# Tuning a minibinder against a cell wall assembly protein

The target is a cell wall assembly/cell proliferation coordinating protein from Enterobacterales, or possibly one domain of it. The site combines strands bearing acidic side chains, a stretch of helix and several loops, some rich in glycine.

Target sequence: MAIKLSIGIDHLDVKSVEYKYGIILPSGYIDFLKKYNGIYIGTGSYCTIPFSKVDDGEIDFQEMYGINAINPSFDLLRANEIRNEVVVLDNPFIIGADPGGNPFLINCEKSDSAVYYWDRTHIHFDNNFDYQETGEEGNVYKLSDSFSEFYGSIIVNVGGDKKIIKEHL

Starting binder, a helical design of 87 residues: DELIREFRAVLRIFKEEGDEEARRIVKHLLRIYKAFRAFSDEERVERWDEHLEELRDSDVIRRHSPDAQRLLRRLIDRLLAEIRRRQ

The predicted pose of the binder on its target:
């Protein structure tokens, strides 16, 4: 199997999402949606990103969600049904997940361009999180300073079968 | 946890042999197991089951030595059994 990239979308579809959630998305993420609109690290491939803040020293990347996905499990809007569980961020928006379903997200505030990792399943036992949970929703880590940096780290850390397939997810 | 101890023992074997790809596969499996223990979303469990079956017979596994293939497939089978038992 291989890495799947979905089908890019029109700028108007991105504006519809921004309107629906009352947010302004970072330009790098908009560019990703317009060009690819989804990623799946398929069977036989993996993506392990070095990350010294967590007790394992690394995290996994599995998927980026897309607008109008054919399979509901890859759908951006469906993934965001739980966005408000991240009470420690002011305006969270989910963009992807690791193999366990732990989300990657952005905080859609005008001065915050970072990408965060949400340990929703509590698989990390360190004290290096940037935002401590207030209930049992999971600690949040700042992963990168921008979406472009995050996306770049995915590309350089893909292993196994690196063949790319374009397939509407 | 007996399965976690087995994952760690296999990780040590591959570390001593210098097989970085095999180590990454074992770490991948271990992270899935940890997430499964944390919660069970029926849709996510179904995706793991399908993924693990495909991985078991994939070229990623086949390119390793017979001994490494045996170890990797044993871990996959143990993880599949655990996921299916708790459904």
């Amino acid at each position: 199997m291989a890495i799947k990239l979905s089908i890019g979308i029109d700028h108007l579809d991105v504006k519809s999402v921004e309107y629906k959630y009352g947010i302004i998305l970072p330009s790098g993420y908009i560019d990703f949606l317009k060009k690819y609109n989804g990623i799946y690290i398929g069977t036989g491939s993996y993506c392990t990103i070095p990350f010294s803040k967590v007790d394992d020293g690394e995290i996994d990347f599995q998927e980026m969600y897309g607008i109008n996905a054919i399979n509901p499990s890859f759908d951006l809007l469906r993934a965001n049904e739980i966005r408000n569980e991240v009470v420690v961020l002011d305006n969270p928006f989910i963009i992807g997940a690791d193999p366990g379903g732990n989300p990657f997200l952005i905080n859609c505030e005008k001065s915050d361009s970072a990408v965060y990792y949400w340990d929703r399943t509590h698989i990390h036992f360190d004290n290096n999180f940037d935002y401590q949970e207030t209930g049992e929703e999971g600690n949040v880590y700042k992963l990168s300073d921008s979406f472009s940096e995050f996306y770049g780290s995915i590309i350089v850390n893909v292993g196994g079968d690196k063949k790319i397939i374009k397939e509407h997810l | 946890d007996e399965l976690i101890r087995e994952f760690r023992a296999v990780l040590r074997i591959f570390k001593e042999e210098g097989d970085e790809e095999a180590r990454r596969i074992v770490k991948h499996l271990l992270r899935i197991y940890k997430a499964f223990r944390a919660f069970s979303d029926e849709e996510r469990v179904e995706r793991w089951d399908e993924h693990l079956e495909e991985l078991r017979d994939s070229d990623v596994i086949r390119r390793h030595s017979p001994d490494a293939q045996r170890l990797l497939r044993r871990l996959i089978d143990r993880l599949l059994a655990e996921i299916r038992r708790r459904q």

Every structure and outcome here is computed, and none comes from measurement. Each mutant carries substitutions in the baseline, the best binder so far, and only an improvement is carried forward.

## K34E/A35L/E54R

Binder K34 and A35 rest against target I123 and G100, while E54 hydrogen-bonds to target T43. Here's the takeaway: predicted binding deteriorates. No reliable pose emerges. Leucine may crowd the target's G100 loop, but either charge reversal could also be responsible.

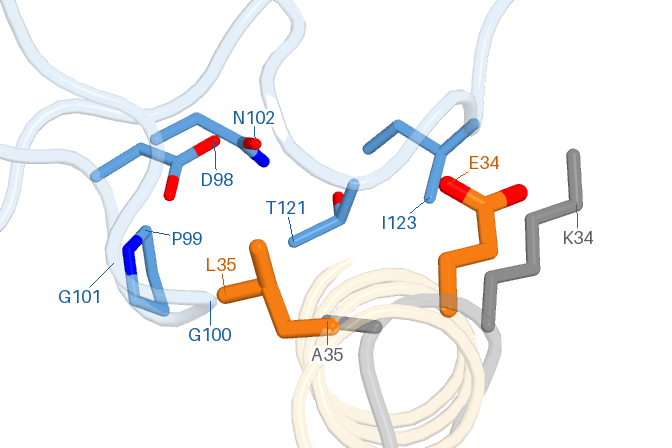
A35L and K34E laid onto the earlier pose near target G100 and I123, with old side chains gray, new ones orange and target residues blue. The close-ups each come from a single predicted structure, whose polar contacts are dashed; the text counts only contacts that most of the models share.

## E43L

On binder helix 3, E43 forms a salt bridge with target R78. E43L in the binder weakens predicted binding. The mutant cannot be placed with confidence, plausibly because leucine offers the arginine no countercharge.

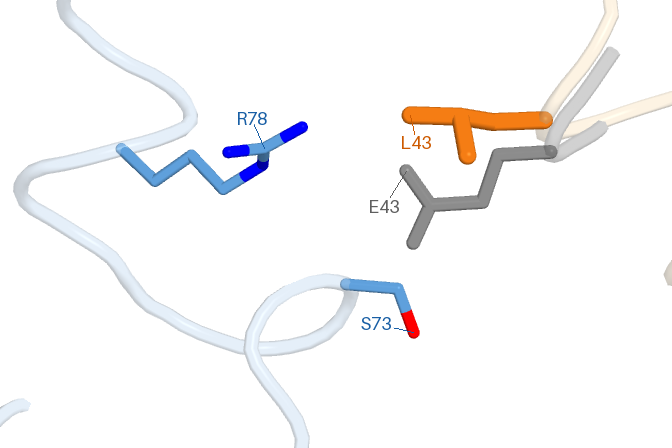
E43L laid onto the earlier pose beside target S73 and R78.

## R24H/H28Q/R31G

On binder helix 2, R24 touches target Y46, H28 touches target P99, and R31 pairs with target E58 and D60. Owing to these substitutions, the modelled complex strengthens, and this becomes the baseline.

H24 and Q28 keep those contacts and add hydrogen bonds to target T48 and Q62, respectively. G31 only grazes target G100, but binder R23 now pairs with target E58, and binder K27 with target D60. These new bonds may outweigh the lost arginine, though no single substitution can be credited.

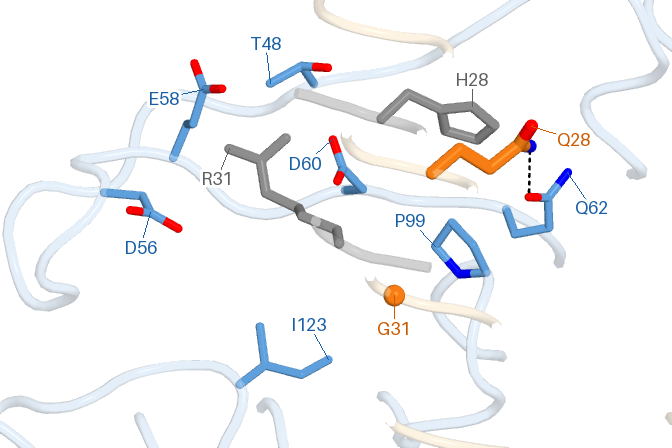
R31G and H28Q with target E58, D60, Q62 and P99.

## E21K/H24T/D41F

Binder E21 brushes target Y46 and G160, H24 engages target Y46 and T48, and D41 has no lasting partner. This variant is expected to bind far more weakly than the baseline. Its pose is uncertain. Threonine may be too short to replace histidine, although its effect is not isolated.

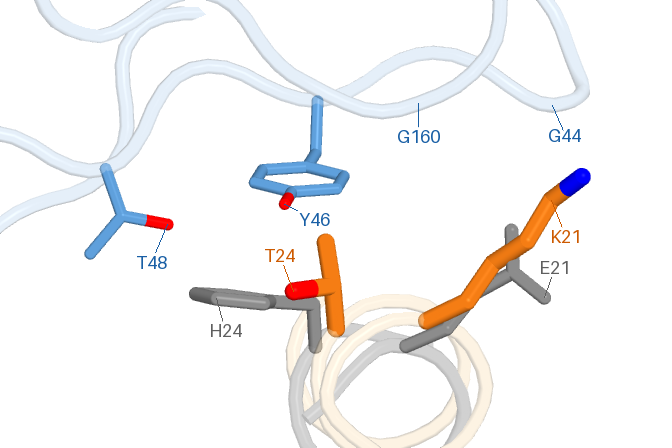
H24T and E21K with target Y46, T48 and G160.

## R44V/R47E/L55M

Binder R44 and R47 both form salt bridges with target E63, and L55 leans on target T43. What this trio does, basically, is sharply reduce predicted binding. No dependable pose remains, probably because target E63 loses both positive partners and faces a repelling glutamate.

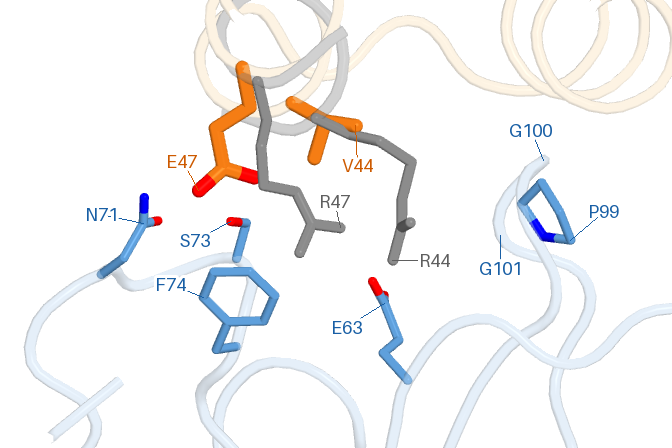
R44V and R47E laid onto the earlier pose near target E63, S73 and F74.

## R44L

Besides pairing with target E63, binder R44 hydrogen-bonds to target Y65 and lies against target G101. Once R44L is made, the predicted interaction is severely undermined. Leucine finds no stable contact, suggesting that this position needs arginine's reach and charged tip.

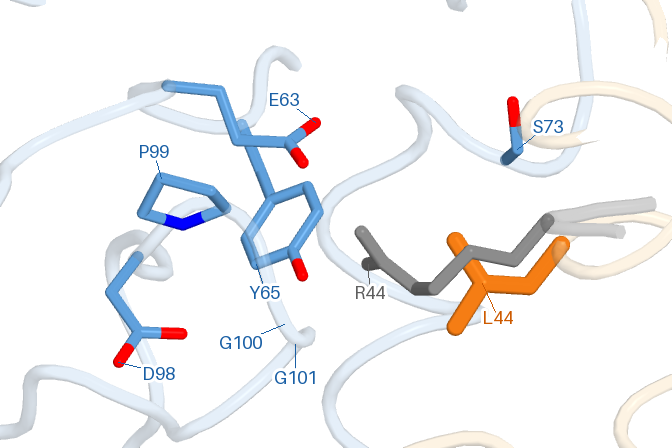
R44L with target E63, Y65 and G101.

## F39H

In a binder loop, F39 sits against target T121. The takeaway for F39H is that predicted binding improves, so it joins the baseline. H39 lies against target R120 and hydrogen-bonds to its backbone. Histidine likely suits this spot because it adds polar nitrogens while keeping a flat ring.

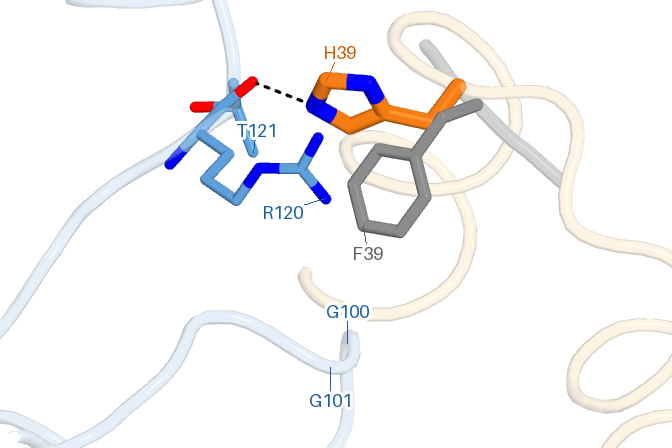
F39H with target R120 and T121.

## E21D/R44H/R47T

Binder E21 skims target G44, while R44 and R47 grip target E63, with R47 also engaging target S73 and F74. These substitutions in the binder greatly weaken computed binding. The pose is unresolved, presumably because histidine and threonine lack the length and dependable charge for those salt bridges.

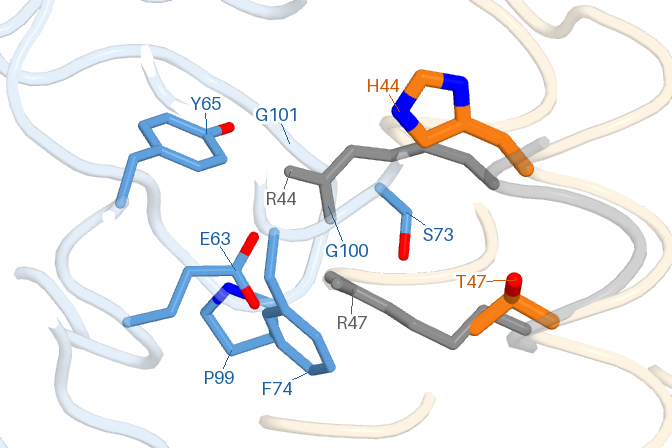
R44H and R47T laid onto the earlier pose near target E63, Y65 and F74.

## H39W

Binder H39 holds the backbone of target R120. Owing to H39W, the modelled complex weakens greatly. Tryptophan settles against target G101 instead, and binder K34 loses its hydrogen bond to the backbone of target I123. The larger ring seems unable to reproduce histidine's bonding geometry.

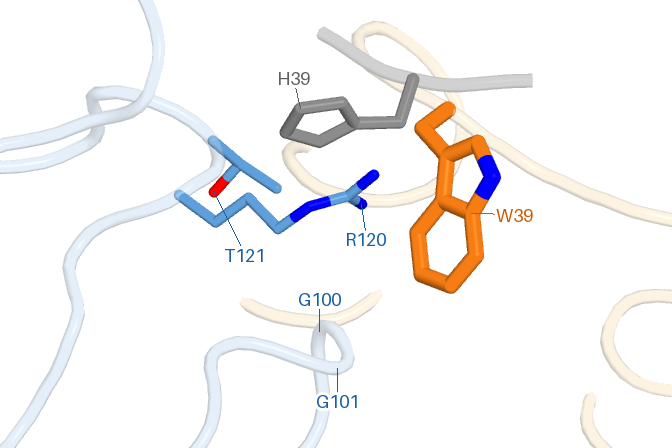
H39W with target G101, R120 and T121.

## I4K/H39N/E54Q

Binder I4 contacts target I123, H39 bonds to target R120, and E54 only brushes target M1 and T43. This mutant is predicted to bind much more weakly than the baseline. Q54 gains a hydrogen bond to target T43, but K4 and N39 keep no consistent contacts. Those losses probably outweigh the gain.

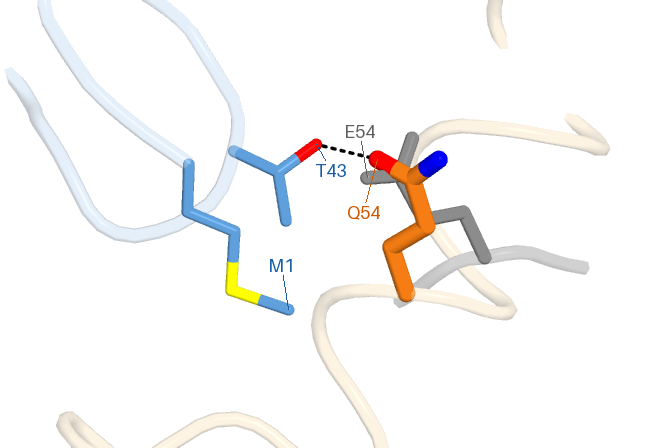
E54Q with target M1 and T43.

## H24R/K27M/R47E

Binder H24 hydrogen-bonds to target T48, while K27 and R47 pair with target D60 and E63. Basically, this combination cuts predicted binding steeply. No convincing pose appears. Removing positive charges opposite acidic strands is a likely cause, though the individual effects cannot be separated.

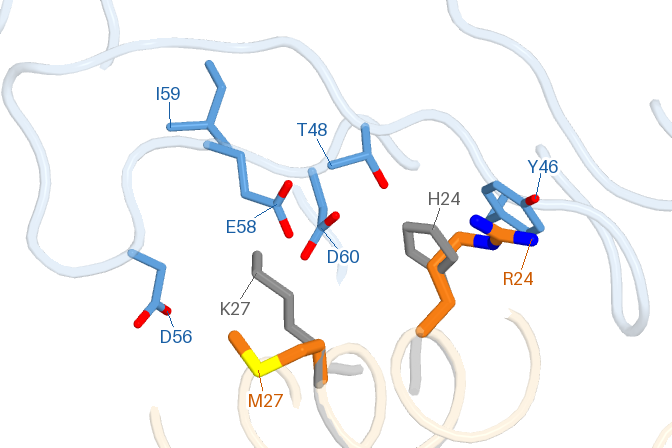
K27M and H24R laid onto the earlier pose near target Y46, T48 and D60.

## R8V

On binder helix 1, R8 lies against target F125. Once R8V is made, the modelled interaction is undermined. Valine makes no lasting contact and is probably too short to reach the ring. Binder K34 also loses its bond to target I123, and binder H39 its packing against target R120.

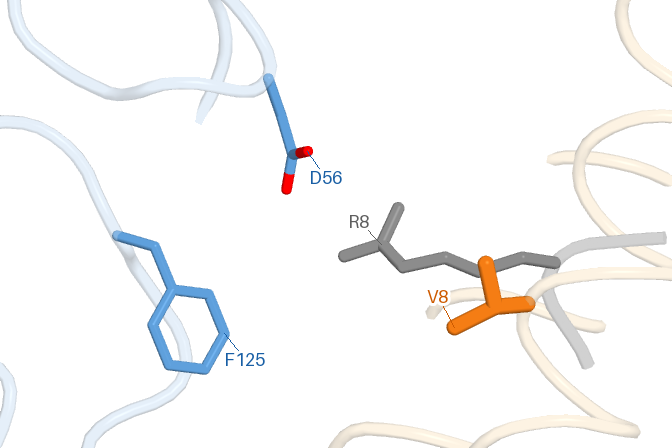
R8V with target D56 and F125.

## L55F

On binder helix 3, L55 touches target T43. Here's the takeaway for L55F: predicted binding deteriorates badly. Phenylalanine reaches target T43 and G44, and binder H51 gains a hydrogen bond to target Y40. Meanwhile, binder K34 loses its bond to target I123, and binder H39 its packing against target R120. The extra bulk may shift the binder, but the contacts don't explain so large a drop.

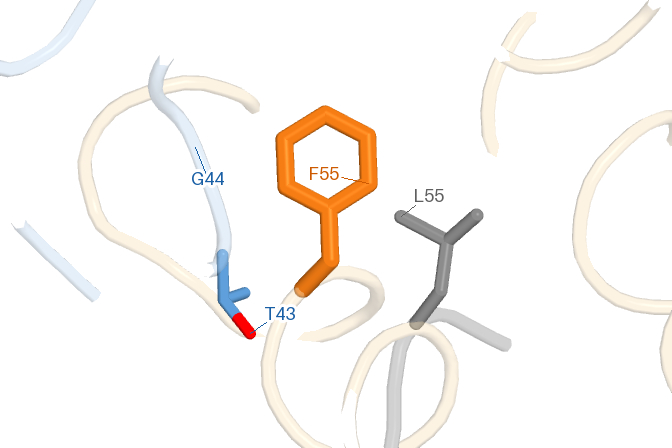
L55F with target T43 and G44.

## I4M/H24Y/Q28W

Binder I4 touches target I123, while H24 and Q28 hydrogen-bond to target T48 and Q62. This variant is expected to show far weaker binding than the baseline. The binder adopts a different pose, where Y24 bonds to the backbone of target C47 and F61 but M4 and W28 make only glancing contact. The bigger rings may not fit the earlier arrangement.

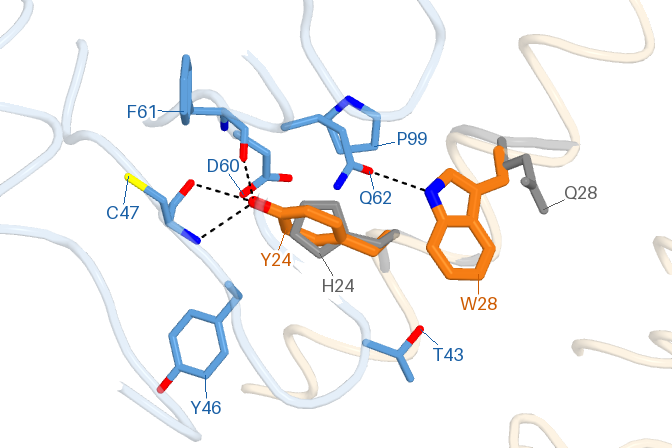
H24Y and Q28W near target C47, F61, Q62 and P99, with the old binder laid onto the new pose.

## R8K/H39D/R47L

Binder R8 meets target F125, H39 bonds to target R120, and R47 engages target E63, S73 and F74. Together, these binder substitutions drastically weaken predicted binding. No trustworthy pose results. Leucine cannot make arginine's polar bonds, a plausible cause, though the other changes may contribute.

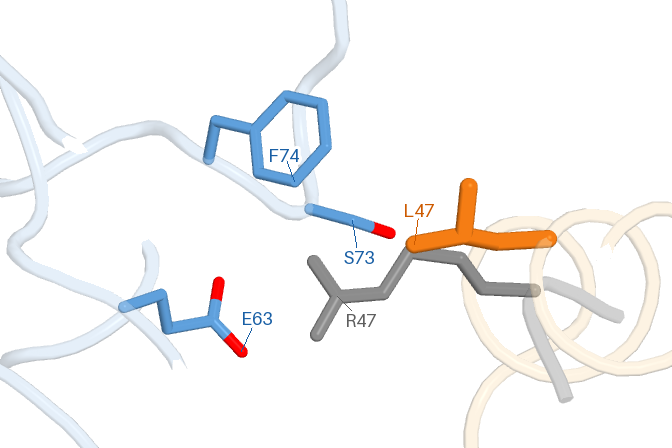
R47L with target E63, S73 and F74.

## A35G

On binder helix 2, A35 rests its methyl group on target G100. Owing to A35G, the modelled complex strengthens greatly, and the substitution is kept. G35 only skims target G100 and T121, but binder H39 gains contact with target G101 and a hydrogen bond to target R120, while binder E43 reaches target P72. Glycine usually costs helix stability, yet here removing the methyl probably lets its neighbors settle closer.

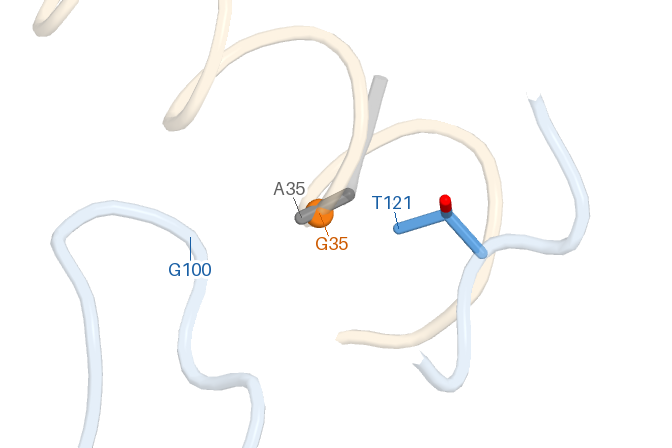
A35G with target G100 and T121.

## R24H/H28Q/R31G/A35G/F39H

The best design overall carries these five substitutions. It is predicted to bind far better than the start, with a confidently modelled interface.

Final binder: DELIREFRAVLRIFKEEGDEEARHIVKQLLGIYKGFRAHSDEERVERWDEHLEELRDSDVIRRHSPDAQRLLRRLIDRLLAEIRRRQ

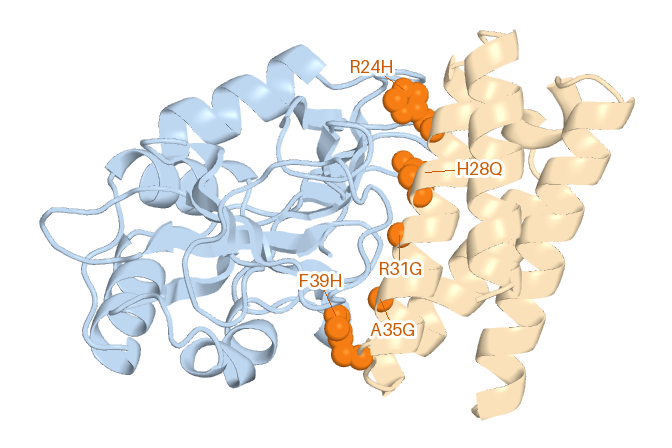
The whole final complex, with the target pale blue, the binder pale orange and side chains that differ from the start as orange spheres.

## What this target wants

The predictions favor long, positive side chains facing the target's acidic strands: binder R44 and R47 at target E63, and binder R23 and K27 at target E58 and D60. Of these, only R44 is tested alone. Binder E43 supplies the opposite charge for target R78.

Near the target's G100 and R120 loops, the models prefer glycine at binder position 35 and histidine at 39. Binder H24, Q28 and G31 are favored as a group. Arginine at binder position 8 reaches target F125, and binder K34's bond to the backbone of target I123 vanishes in several mutants with weaker predicted binding.

The predictions argue against hydrophobic replacements at binder positions 43 and 44, valine at 8, and bulkier side chains at 39 or 55. They favor matched charges and a close fit, even where that means removing a side chain.